Designing a minibinder for a viral deoxynucleoside kinase domain

A tryptophan sits in a loop beside a patch of helices that mixes hydrophobic and charged side chains. This is the site on our target, a deoxynucleoside kinase domain-containing protein from Virus NIOZ-UU159. The structures and binding effects described here may be plausible, but all are computed rather than measured.

Target sequence: MIDYVVSIINSKMTIITIDGNIGSGKSTLLNYIHKNNKIAIDLEPVENWELHLKKLYDNNNKSSSYNFQIKVWLDRCWVQEKSNNILMLMERSPYFIKSVFVENAKNEKSITSDEYDTLQSLYKKTDILWEPSGYIYLRSDPEQCYKRCIKRGRESEKNITLEYIIDIHNLHEEKYLKAVKDNMNIIVIDIENKSITEIANEITNNYIRKLNTLKN

Starting binder, 71 residues: QDEDERELAARLLAFLLQLFRRLGYTIGPDDPDLVALLRAIRGKTFAETVAELHRFFDRIIERRRRRRRRR

Predicted complex (target, then binder):
Amino acid sequence: MIDYVVSIINSKMTIITIDGNIGSGKSTLLNYIHKNNKIAIDLEPVENWELHLKKLYDNNNKSSSYNFQIKVWLDRCWVQEKSNNILMLMERSPYFIKSVFVENAKNEKSITSDEYDTLQSLYKKTDILWEPSGYIYLRSDPEQCYKRCIKRGRESEKNITLEYIIDIHNLHEEKYLKAVKDNMNIIVIDIENKSITEIANEITNNYIRKLNTLKN
Amino acid sequence: QDEDERELAARLLAFLLQLFRRLGYTIGPDDPDLVALLRAIRGKTFAETVAELHRFFDRIIERRRRRRRRR
């Protein structure tokens, strides 16, 4: 009975998440690893979020913020049927989305307490379907994250502020420390002064080894 | 915008039905709780609709727990 249940659970795809602030280089790193290591990736569909992100950063509509959080949950937390691969790297985990972006929306009063509670309950339902085998937090200075956002020039990010990026950075740091305290399978990579090749090698060497250990 | 909200609500319902299926419980189109849900969300705001969908999930889980206890 127990071995049958464990076998069903272990037949699912292994997911490792790449987490970090807006402008921390997650998509660039994921594309690099995919191209050079043939590891499946799942990127944030930011093109599909463009209108919602613009409204969020323009601070024009609170109901759009809740609608956007529901859309993000639907787009990111329903992964099971996307790949035939054994391993996938996913851009941003449900844990960091709920712990950082949903939390920030509550702190800014962009969502009500009832909306917050409903979102937290929905993220708990995700845990029934799947959970990441490990987390990689890309730590970057928030001023550098802001500069990268400005340099890449997405229309949806036109009105993003340094203050917002600092708030998101601080929540990432807080929740990373909590994840460590809770013994989650998480590592941090400080990306300042590292090439993309160095970061990618750190990931593939560390997480390939850890992944093999956990499966056994 | 209303069209986007309707799409999000439909996707949320589809997710919940798939979740139940993975838990070994299939909800058919004639299920009385599903029929009641579809009536309850007519004309509701998006936030009200999401709340009804969340309550629907809880109702189905409780219904399954009652059946398991009676066995």
């Amino acid at each position: 009975m127990i071995d049958y249940v464990v076998s069903i659970i272990n037949s699912k795809m292994t997911i490792i998440t790449i987490d970090g602030n807006i402008g921390s280089g997650k998509s660039t790193l994921l594309n690099y690893i995919h191209k050079n290591n043939k590891i499946a990736i799942d990127l944030e569909p930011v093109e599909n979020w463009e209108l919602h992100l613009k409204k969020l950063y323009d601070n024009n509509n609170k109901s759009s913020s809740y609608n956007f959080q529901i859309k993000v949950w639907l787009d990111r937390c329903w992964v099971q049927e996307k790949s035939n691969n054994i391993l996938m790297l996913m851009e941003r985990s449900p844990y960091f989305i709920k712990s950082v972006f949903v939390e920030n929306a509550k702190n800014e009063k962009s969502i009500t307490s009832d909306e917050y509670d409903t979102l937290q309950s929905l993220y708990k339902k995700t845990d029934i379907l799947w959970e990441p085998s490990g987390y990689i937090y890309l730590r970057s200075d928030p001023e550098q994250c802001y500069k990268r956002c400005i340099k890449r020039g997405r229309e949806s990010e036109k009105n993003i502020t340094l203050e917002y990026i600092i708030d998101i950075h601080n929540l990432h740091e807080e929740k990373y420390l909590k994840a460590v305290k809770d013994n989650m399978n998480i590592i941090v990579i400080d990306i300042e002064n590292k090439s993309i090749t160095e970061i990618a090698n750190e990931i593939t060497n560390n997480y390939i080894r850890k992944l093999n250990t956990l499966k056994n | 915008q209303d069209e986007d909200e309707r799409e999000l609500a439909a996707r949320l319902l589809a997710f919940l039905l798939q979740l139940f299926r993975r838990l070994g419980y299939t909800i058919g189109p004639d299920d009385p709780d599903l029929v009641a849900l579809l009536r309850a969300i007519r004309g509701k705001t998006f936030a009200e609709t999401v709340a009804e969908l969340h309550r629907f999930f809880d109702r189905i889980i409780e219904r399954r727990r009652r059946r398991r206890r009676r066995r």

The binder presents its first and third helices. From the first, Glu5 hydrogen bonds to target Asn67, Arg11 pairs with target Asp75, and Phe15 rests against target Trp73, Leu129 and that loop tryptophan, Trp78. From the third, Phe46 covers target Tyr66, Asn67 and Ile70, while His54 and Phe57 meet target Lys125. Each variant changes the reference, meaning the best binder so far, initially this starting design.

What does E5Y+Q18H+L23F do to the first helix's hold? Predicted binding is far weaker, and the binder cannot be placed reliably. In the reference, Glu5 bonds to target Asn67, Gln18 lies against target Trp78, and Leu23 grazes target Ile128. Losing the hydrogen bond or crowding the surface with rings could be responsible, but the changes cannot be separated.

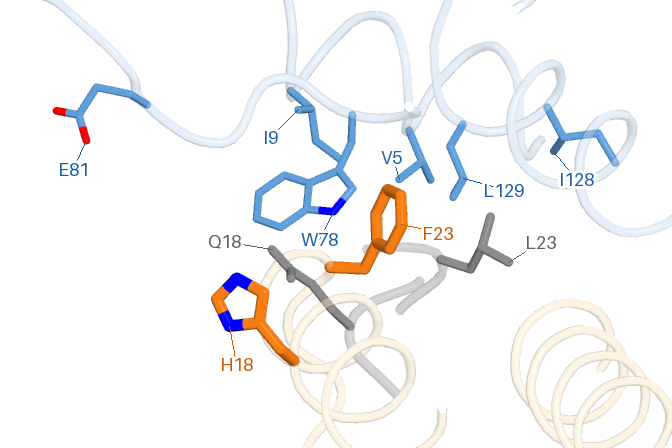
Q18H and L23F near target Trp78, Ile128 and Leu129, with old side chains gray, new ones orange and target residues blue. Only one of the repeated predictions is pictured each time, with dashes for its possible hydrogen bonds; a bond that most other predictions lack is treated as absent in the text.

How about A14I+L16D+F46L? Predicted affinity is about the same. The binder shifts: its Asp16 forms a salt bridge with target Lys125, its Leu12 gains target Ile70 and Leu122, and its Val50 gains target Thr118. Meanwhile the smaller Leu46 loses target Tyr66, and binder Ile14 finds no lasting partner. Gains and losses may cancel, and the reference stays.

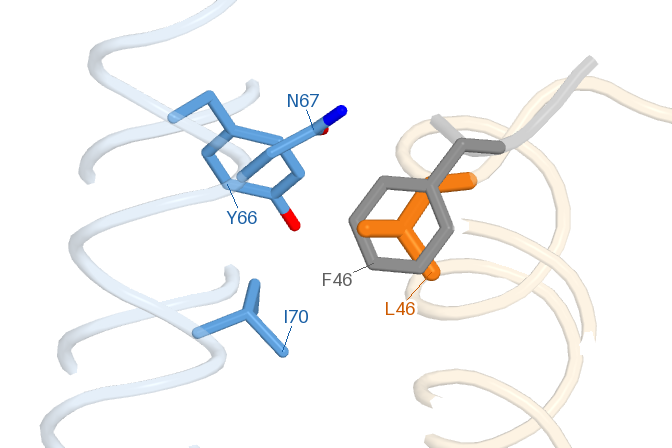
F46L beside target Tyr66, Asn67 and Ile70.

What follows from L8F+F15V+L16P? Predicted affinity decreases sharply, with no dependable bound arrangement. Binder Leu8 originally leans on target Lys71, and Phe15 spans both target tryptophans, a reach valine probably lacks. Proline at binder position 16 may also distort the helix, since it cannot donate a backbone hydrogen bond.

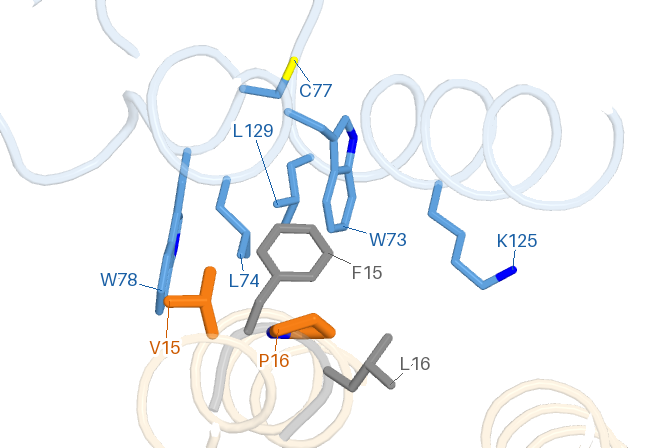
F15V and L16P with target Trp73, Trp78, Lys125 and Leu129.

Suppose the hydrophobic side chains change shape, as in L12F+F15M+V50W? This is predicted to impair binding severely, and no clear docking emerges. In the reference, Leu12 fits against target Trp73 and Leu74, and Val50 against target Tyr66. Large rings may overfill those spaces, while methionine removes the flat aromatic face of binder Phe15.

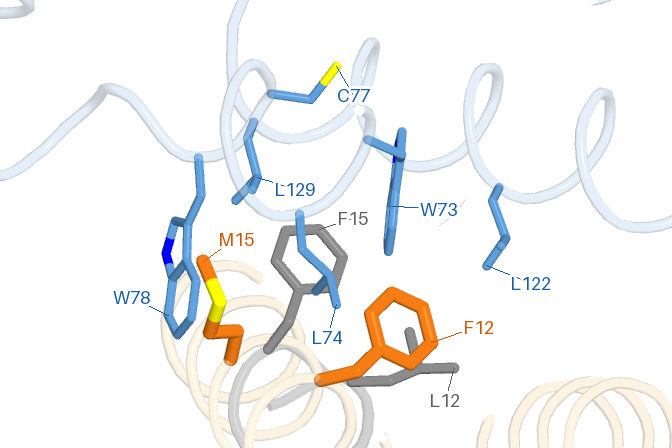
F15M and L12F with target Trp73, Leu74 and Trp78.

Where does L23Y+F46I+F57M lead? To much weaker predicted binding and an uncertain placement. The third helix gives up Phe46, which covers target Tyr66, and Phe57, which lies along target Lys125. Those rings may supply useful packing, although the tyrosine introduced near target Ile128 could also be at fault.

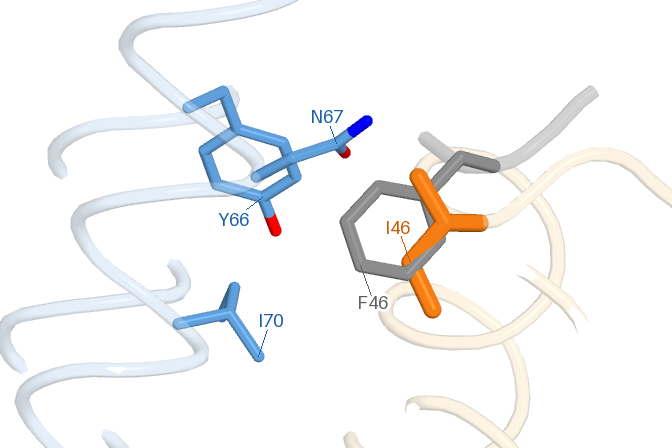
F46I beside target Tyr66, Asn67 and Ile70.

What would you expect from A14V alone? Predicted affinity decreases, and the binder's position becomes doubtful. Binder Ala14 only brushes target Trp78, so the contacts explain little. Valine suits helices less well than alanine, but the similarly branched isoleucine is tolerated here alongside other changes, which leaves that explanation tentative.

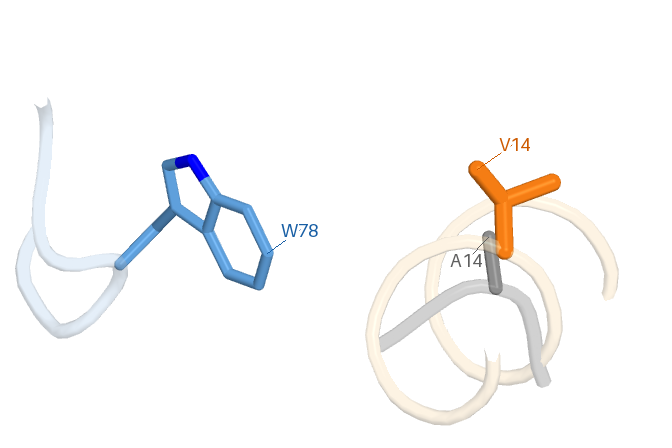
A14V next to target Trp78.

How does L8M+R11P+R22L fare? Predicted binding is far weaker, with no trustworthy complex to inspect. Binder Arg11 normally pairs with target Asp75 and rests on target Leu74; proline removes its charge and may bend the helix. Altered packing of binder Leu8 on target Lys71, or binder Arg22 on target Gln80 and Leu129, could contribute.

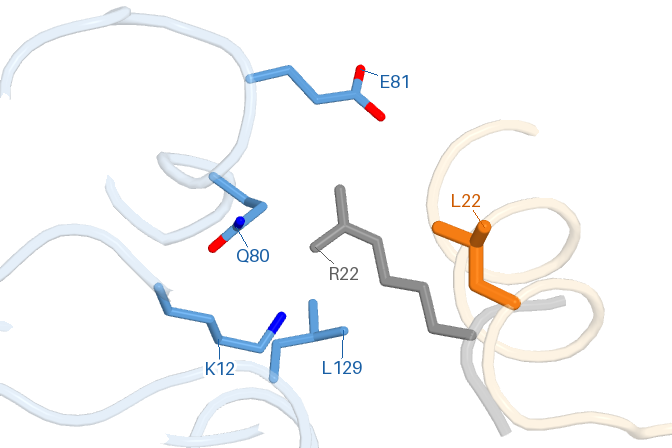
R22L near target Gln80 and Leu129.

What happens when E5Q turns an acid into its amide? The change is predicted to impair binding greatly, leaving the docking unresolved. Binder Glu5 hydrogen bonds to target Asn67. Glutamine has nearly the same shape and can also hydrogen bond, which suggests that the charged carboxylate itself matters, perhaps as the stronger acceptor.

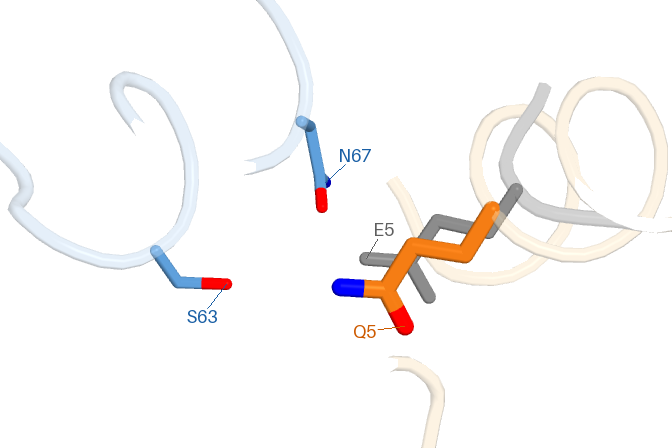
E5Q with target Ser63 and Asn67.

And R11L+F15V+H54E, which touches both helices? Predicted affinity decreases steeply, and no placement is convincing. The binder loses the charge that pairs with target Asp75 and the ring that meets target Trp73 and Trp78. It also replaces the histidine bonded to target Ser121 and Lys125, but the glutamate cannot be judged separately in this company.

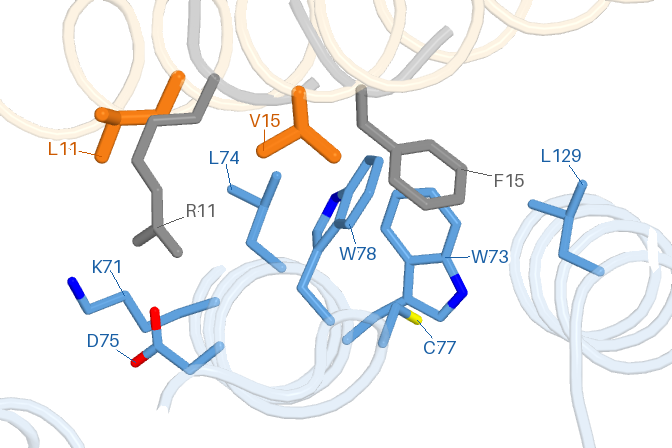
F15V and R11L with target Trp73, Leu74, Asp75 and Trp78.

What comes of Q1M+Q18L+R22A? Predicted binding is essentially unchanged, so the reference stands. Binder residue 18 trades target Trp78 for Ile2, and alanine at 22 gives up target Gln80 and Leu129. The binder's first residue has no regular partner either way. The arginine's packing seems dispensable, at least in this combination.

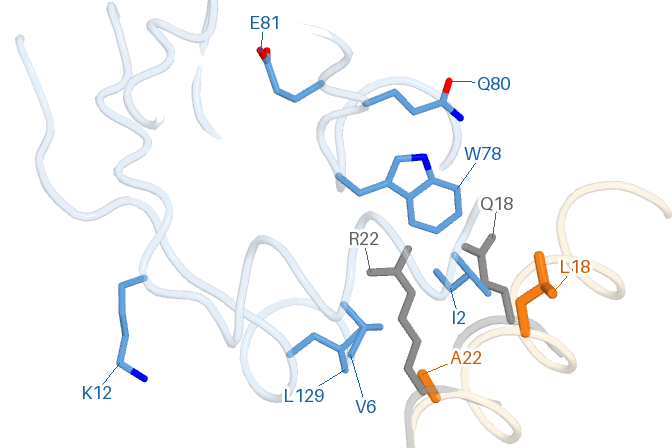
R22A and Q18L near target Ile2, Trp78, Gln80 and Leu129.

What if that terminal methionine comes as part of Q1M+L8F+L23M? Predicted binding becomes much weaker, without a settled orientation. Having just been tolerated, Q1M is the least likely cause. Phenylalanine may be too bulky where binder Leu8 meets target Lys71, though the methionine near target Ile128 cannot be excluded.

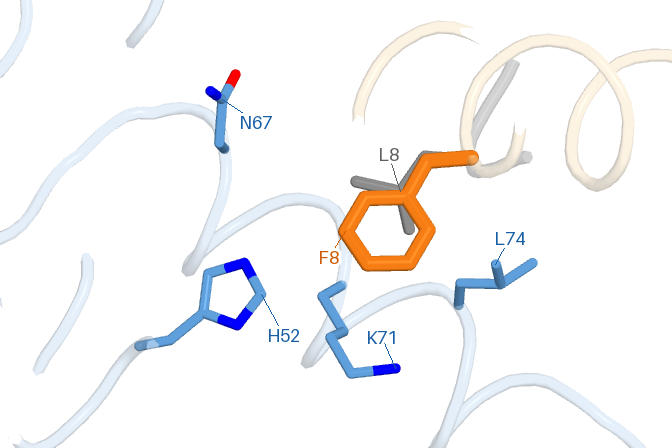
L8F among target Asn67, Lys71 and Leu74.

How does the interface respond to R11H by itself? Predicted affinity decreases greatly, and the model cannot seat the binder with confidence. Binder Arg11 lies near the like charge of target Lys71, yet it also packs against target Leu74 and bridges to Asp75. Histidine, shorter and mostly neutral, probably cannot replace those interactions, which appear to outweigh any repulsion.

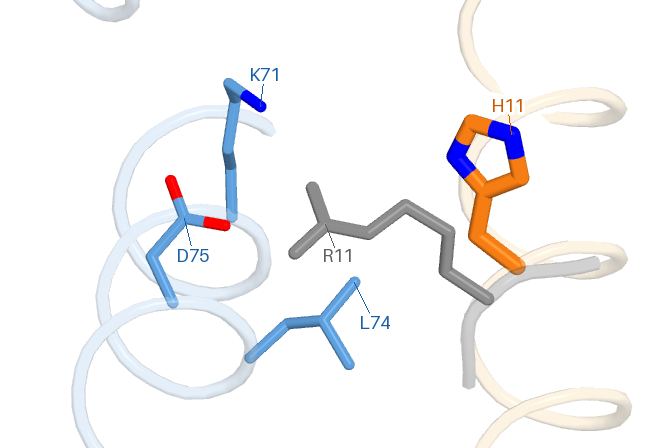
R11H with target Lys71, Leu74 and Asp75.

What does H54D do on the third helix? Predicted binding is far stronger, and this variant becomes the reference. Aspartate keeps the hydrogen bond to target Ser121, packs against target Leu122, and turns the hydrogen bond with target Lys125 into a salt bridge. Binder Asp58 now pairs with that lysine too, although binder Arg22 loses target Leu129. Surrounding the lysine's positive charge with acids plausibly explains the gain. The earlier glutamate here may have been masked by its companion changes, or may be too long.

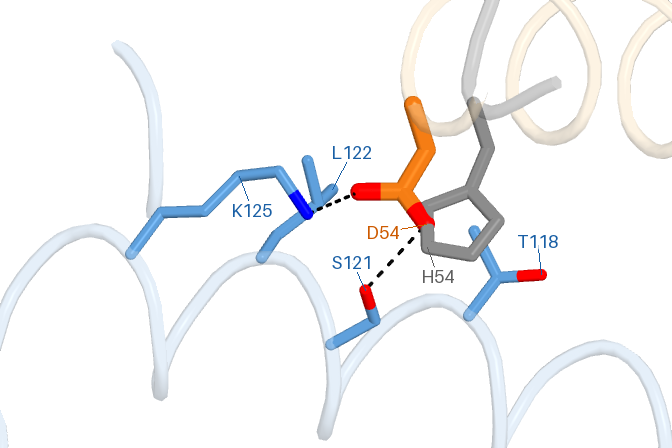
H54D with target Ser121, Leu122 and Lys125.

With Asp54 in place, what does L12T+L19I+R55Q bring? Predicted affinity increases, and all three changes enter the reference. Where binder Leu19 touches only target Leu129, isoleucine also reaches target Lys125 and Ile128. Nearby, binder Arg22 regains target Leu129 and binder Leu23 settles onto target Ile128. Binder Thr12 keeps target Trp73 but loses Leu74, while binder residue 55 stays out of contact. Broader packing around the isoleucine is a reasonable explanation, though no change is isolated.

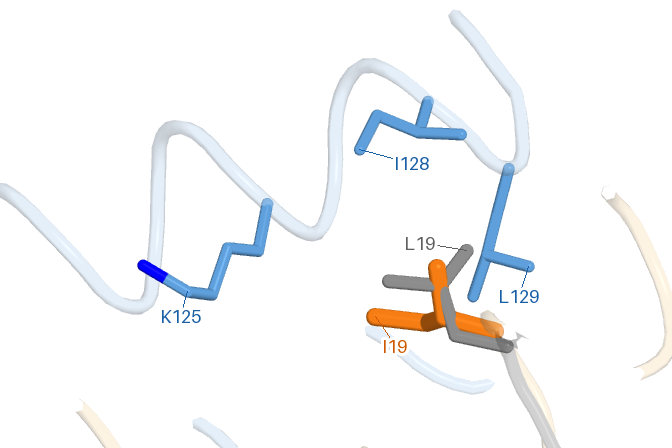
L19I beside target Lys125, Ile128 and Leu129.

How does Q1S+R11F+F57D compare with this reference? It is predicted to impair binding heavily, and the bound geometry is uncertain. Phenylalanine cannot reproduce the salt bridge from binder Arg11 to target Asp75. Aspartate offers another acid near target Lys125, but removes the ring lying on that lysine and target Ile128. Either loss seems likelier to matter than the faint touch of binder Gln1 on target Asn67.

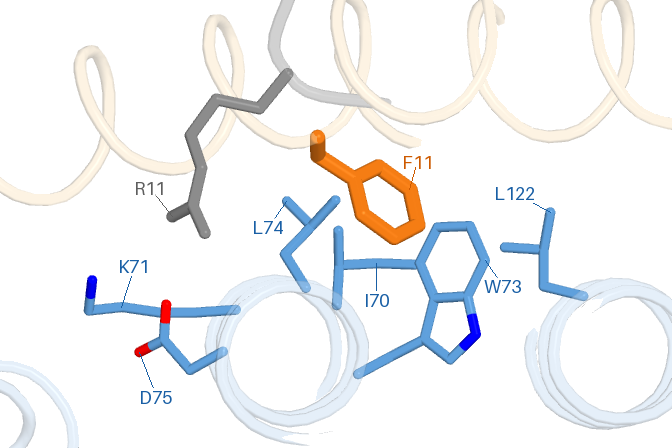
R11F with target Lys71, Leu74 and Asp75.

What is the effect of adding a hydroxyl through A47S? Predicted affinity holds about level, and the change is not kept. Serine preserves the packing on target Tyr66 and Glu115 and adds a hydrogen bond to the latter, while binder Thr12 loses target Trp73. The new bond may merely offset that loss, or replace a bond to water.

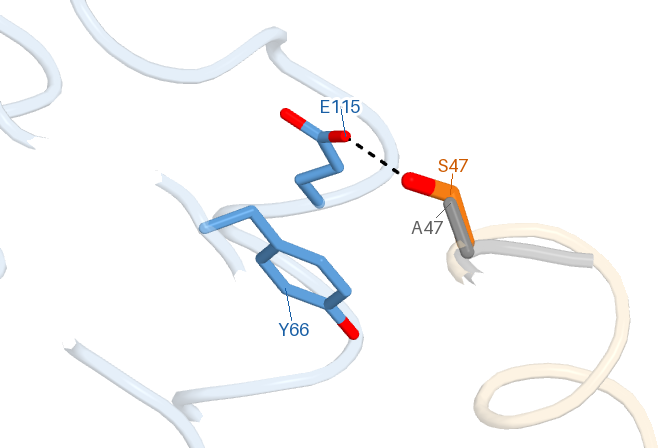
A47S beside target Tyr66 and Glu115.

And the same serine within A9V+Q18L+A47S? Predicted binding again hardly moves, and the reference remains. The bond to target Glu115 reappears, binder residue 18 keeps target Trp78 but loses Val6, and binder residue 9 stays clear of the target. These small adjustments appear to be neutral or to balance out.

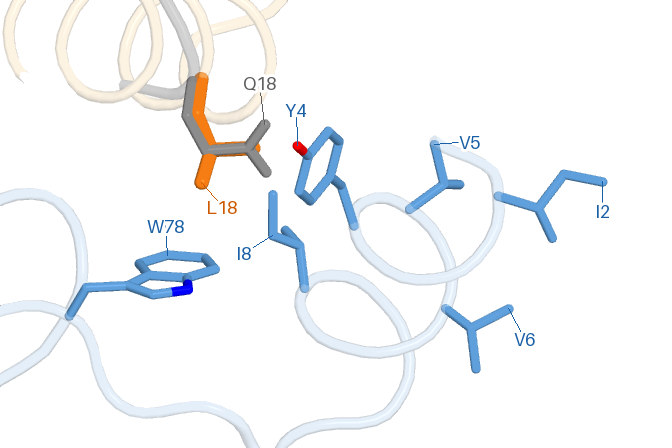
Q18L near target Val6 and Trp78.

What about the larger side chains of R11W+Q18M+L23Y? Predicted binding is far weaker, with no reliable fit. Tryptophan cannot form the salt bridge to target Asp75, a loss shared by every replacement of binder Arg11. Disturbing binder Gln18 on target Val6 and Trp78, or binder Leu23 on target Ile128, may add to the cost.

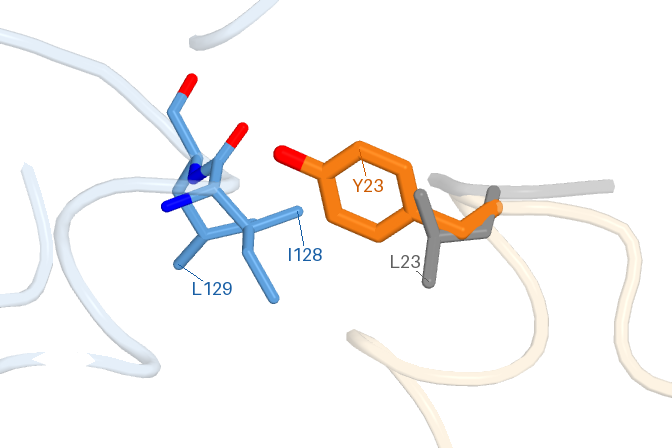
L23Y beside target Ile128 and Leu129.

The best design overall carries L12T+L19I+H54D+R55Q. Its interface is modelled with confidence, and its predicted binding is far stronger than that of the start.

Final sequence: QDEDERELAARTLAFLLQIFRRLGYTIGPDDPDLVALLRAIRGKTFAETVAELDQFFDRIIERRRRRRRRR

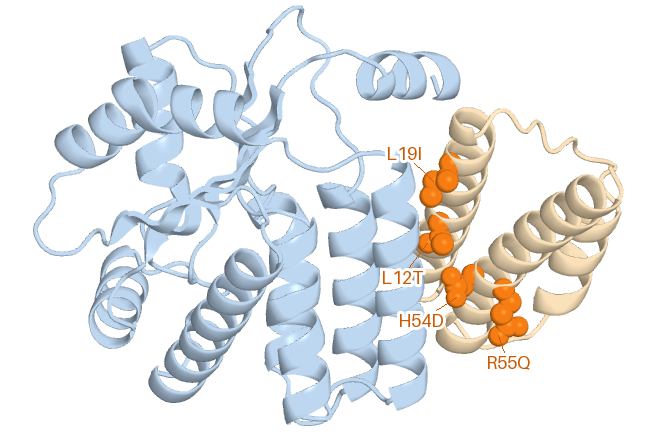
The final complex, with the target pale blue, the binder pale orange and side chains that differ from the start as orange spheres.

So what does this target want? The predictions favor hydrophobic packing held between well-matched charged residues. The clearest evidence, from single changes, supports binder Glu5 facing target Asn67, binder Arg11 reaching target Asp75, and binder Asp54 meeting target Ser121 and Lys125, where binder Asp58 joins it.

Less directly, they favor binder Phe15 against target Trp73, Trp78 and Leu129, binder Ile19 and Phe57 around target Lys125 and Ile128, leucines at binder positions 8 and 23, and a hydrophobic residue at binder position 46 over target Ile70. Binder positions 18, 22 and 47 allow some variety. The predictions argue against proline in the first helix, larger rings at binder positions 8, 12, 23 and 50, and removing the rings at 15 and 57, although these warnings all come from combined changes. Most firmly, they argue against giving up the charge of binder Glu5 or Arg11.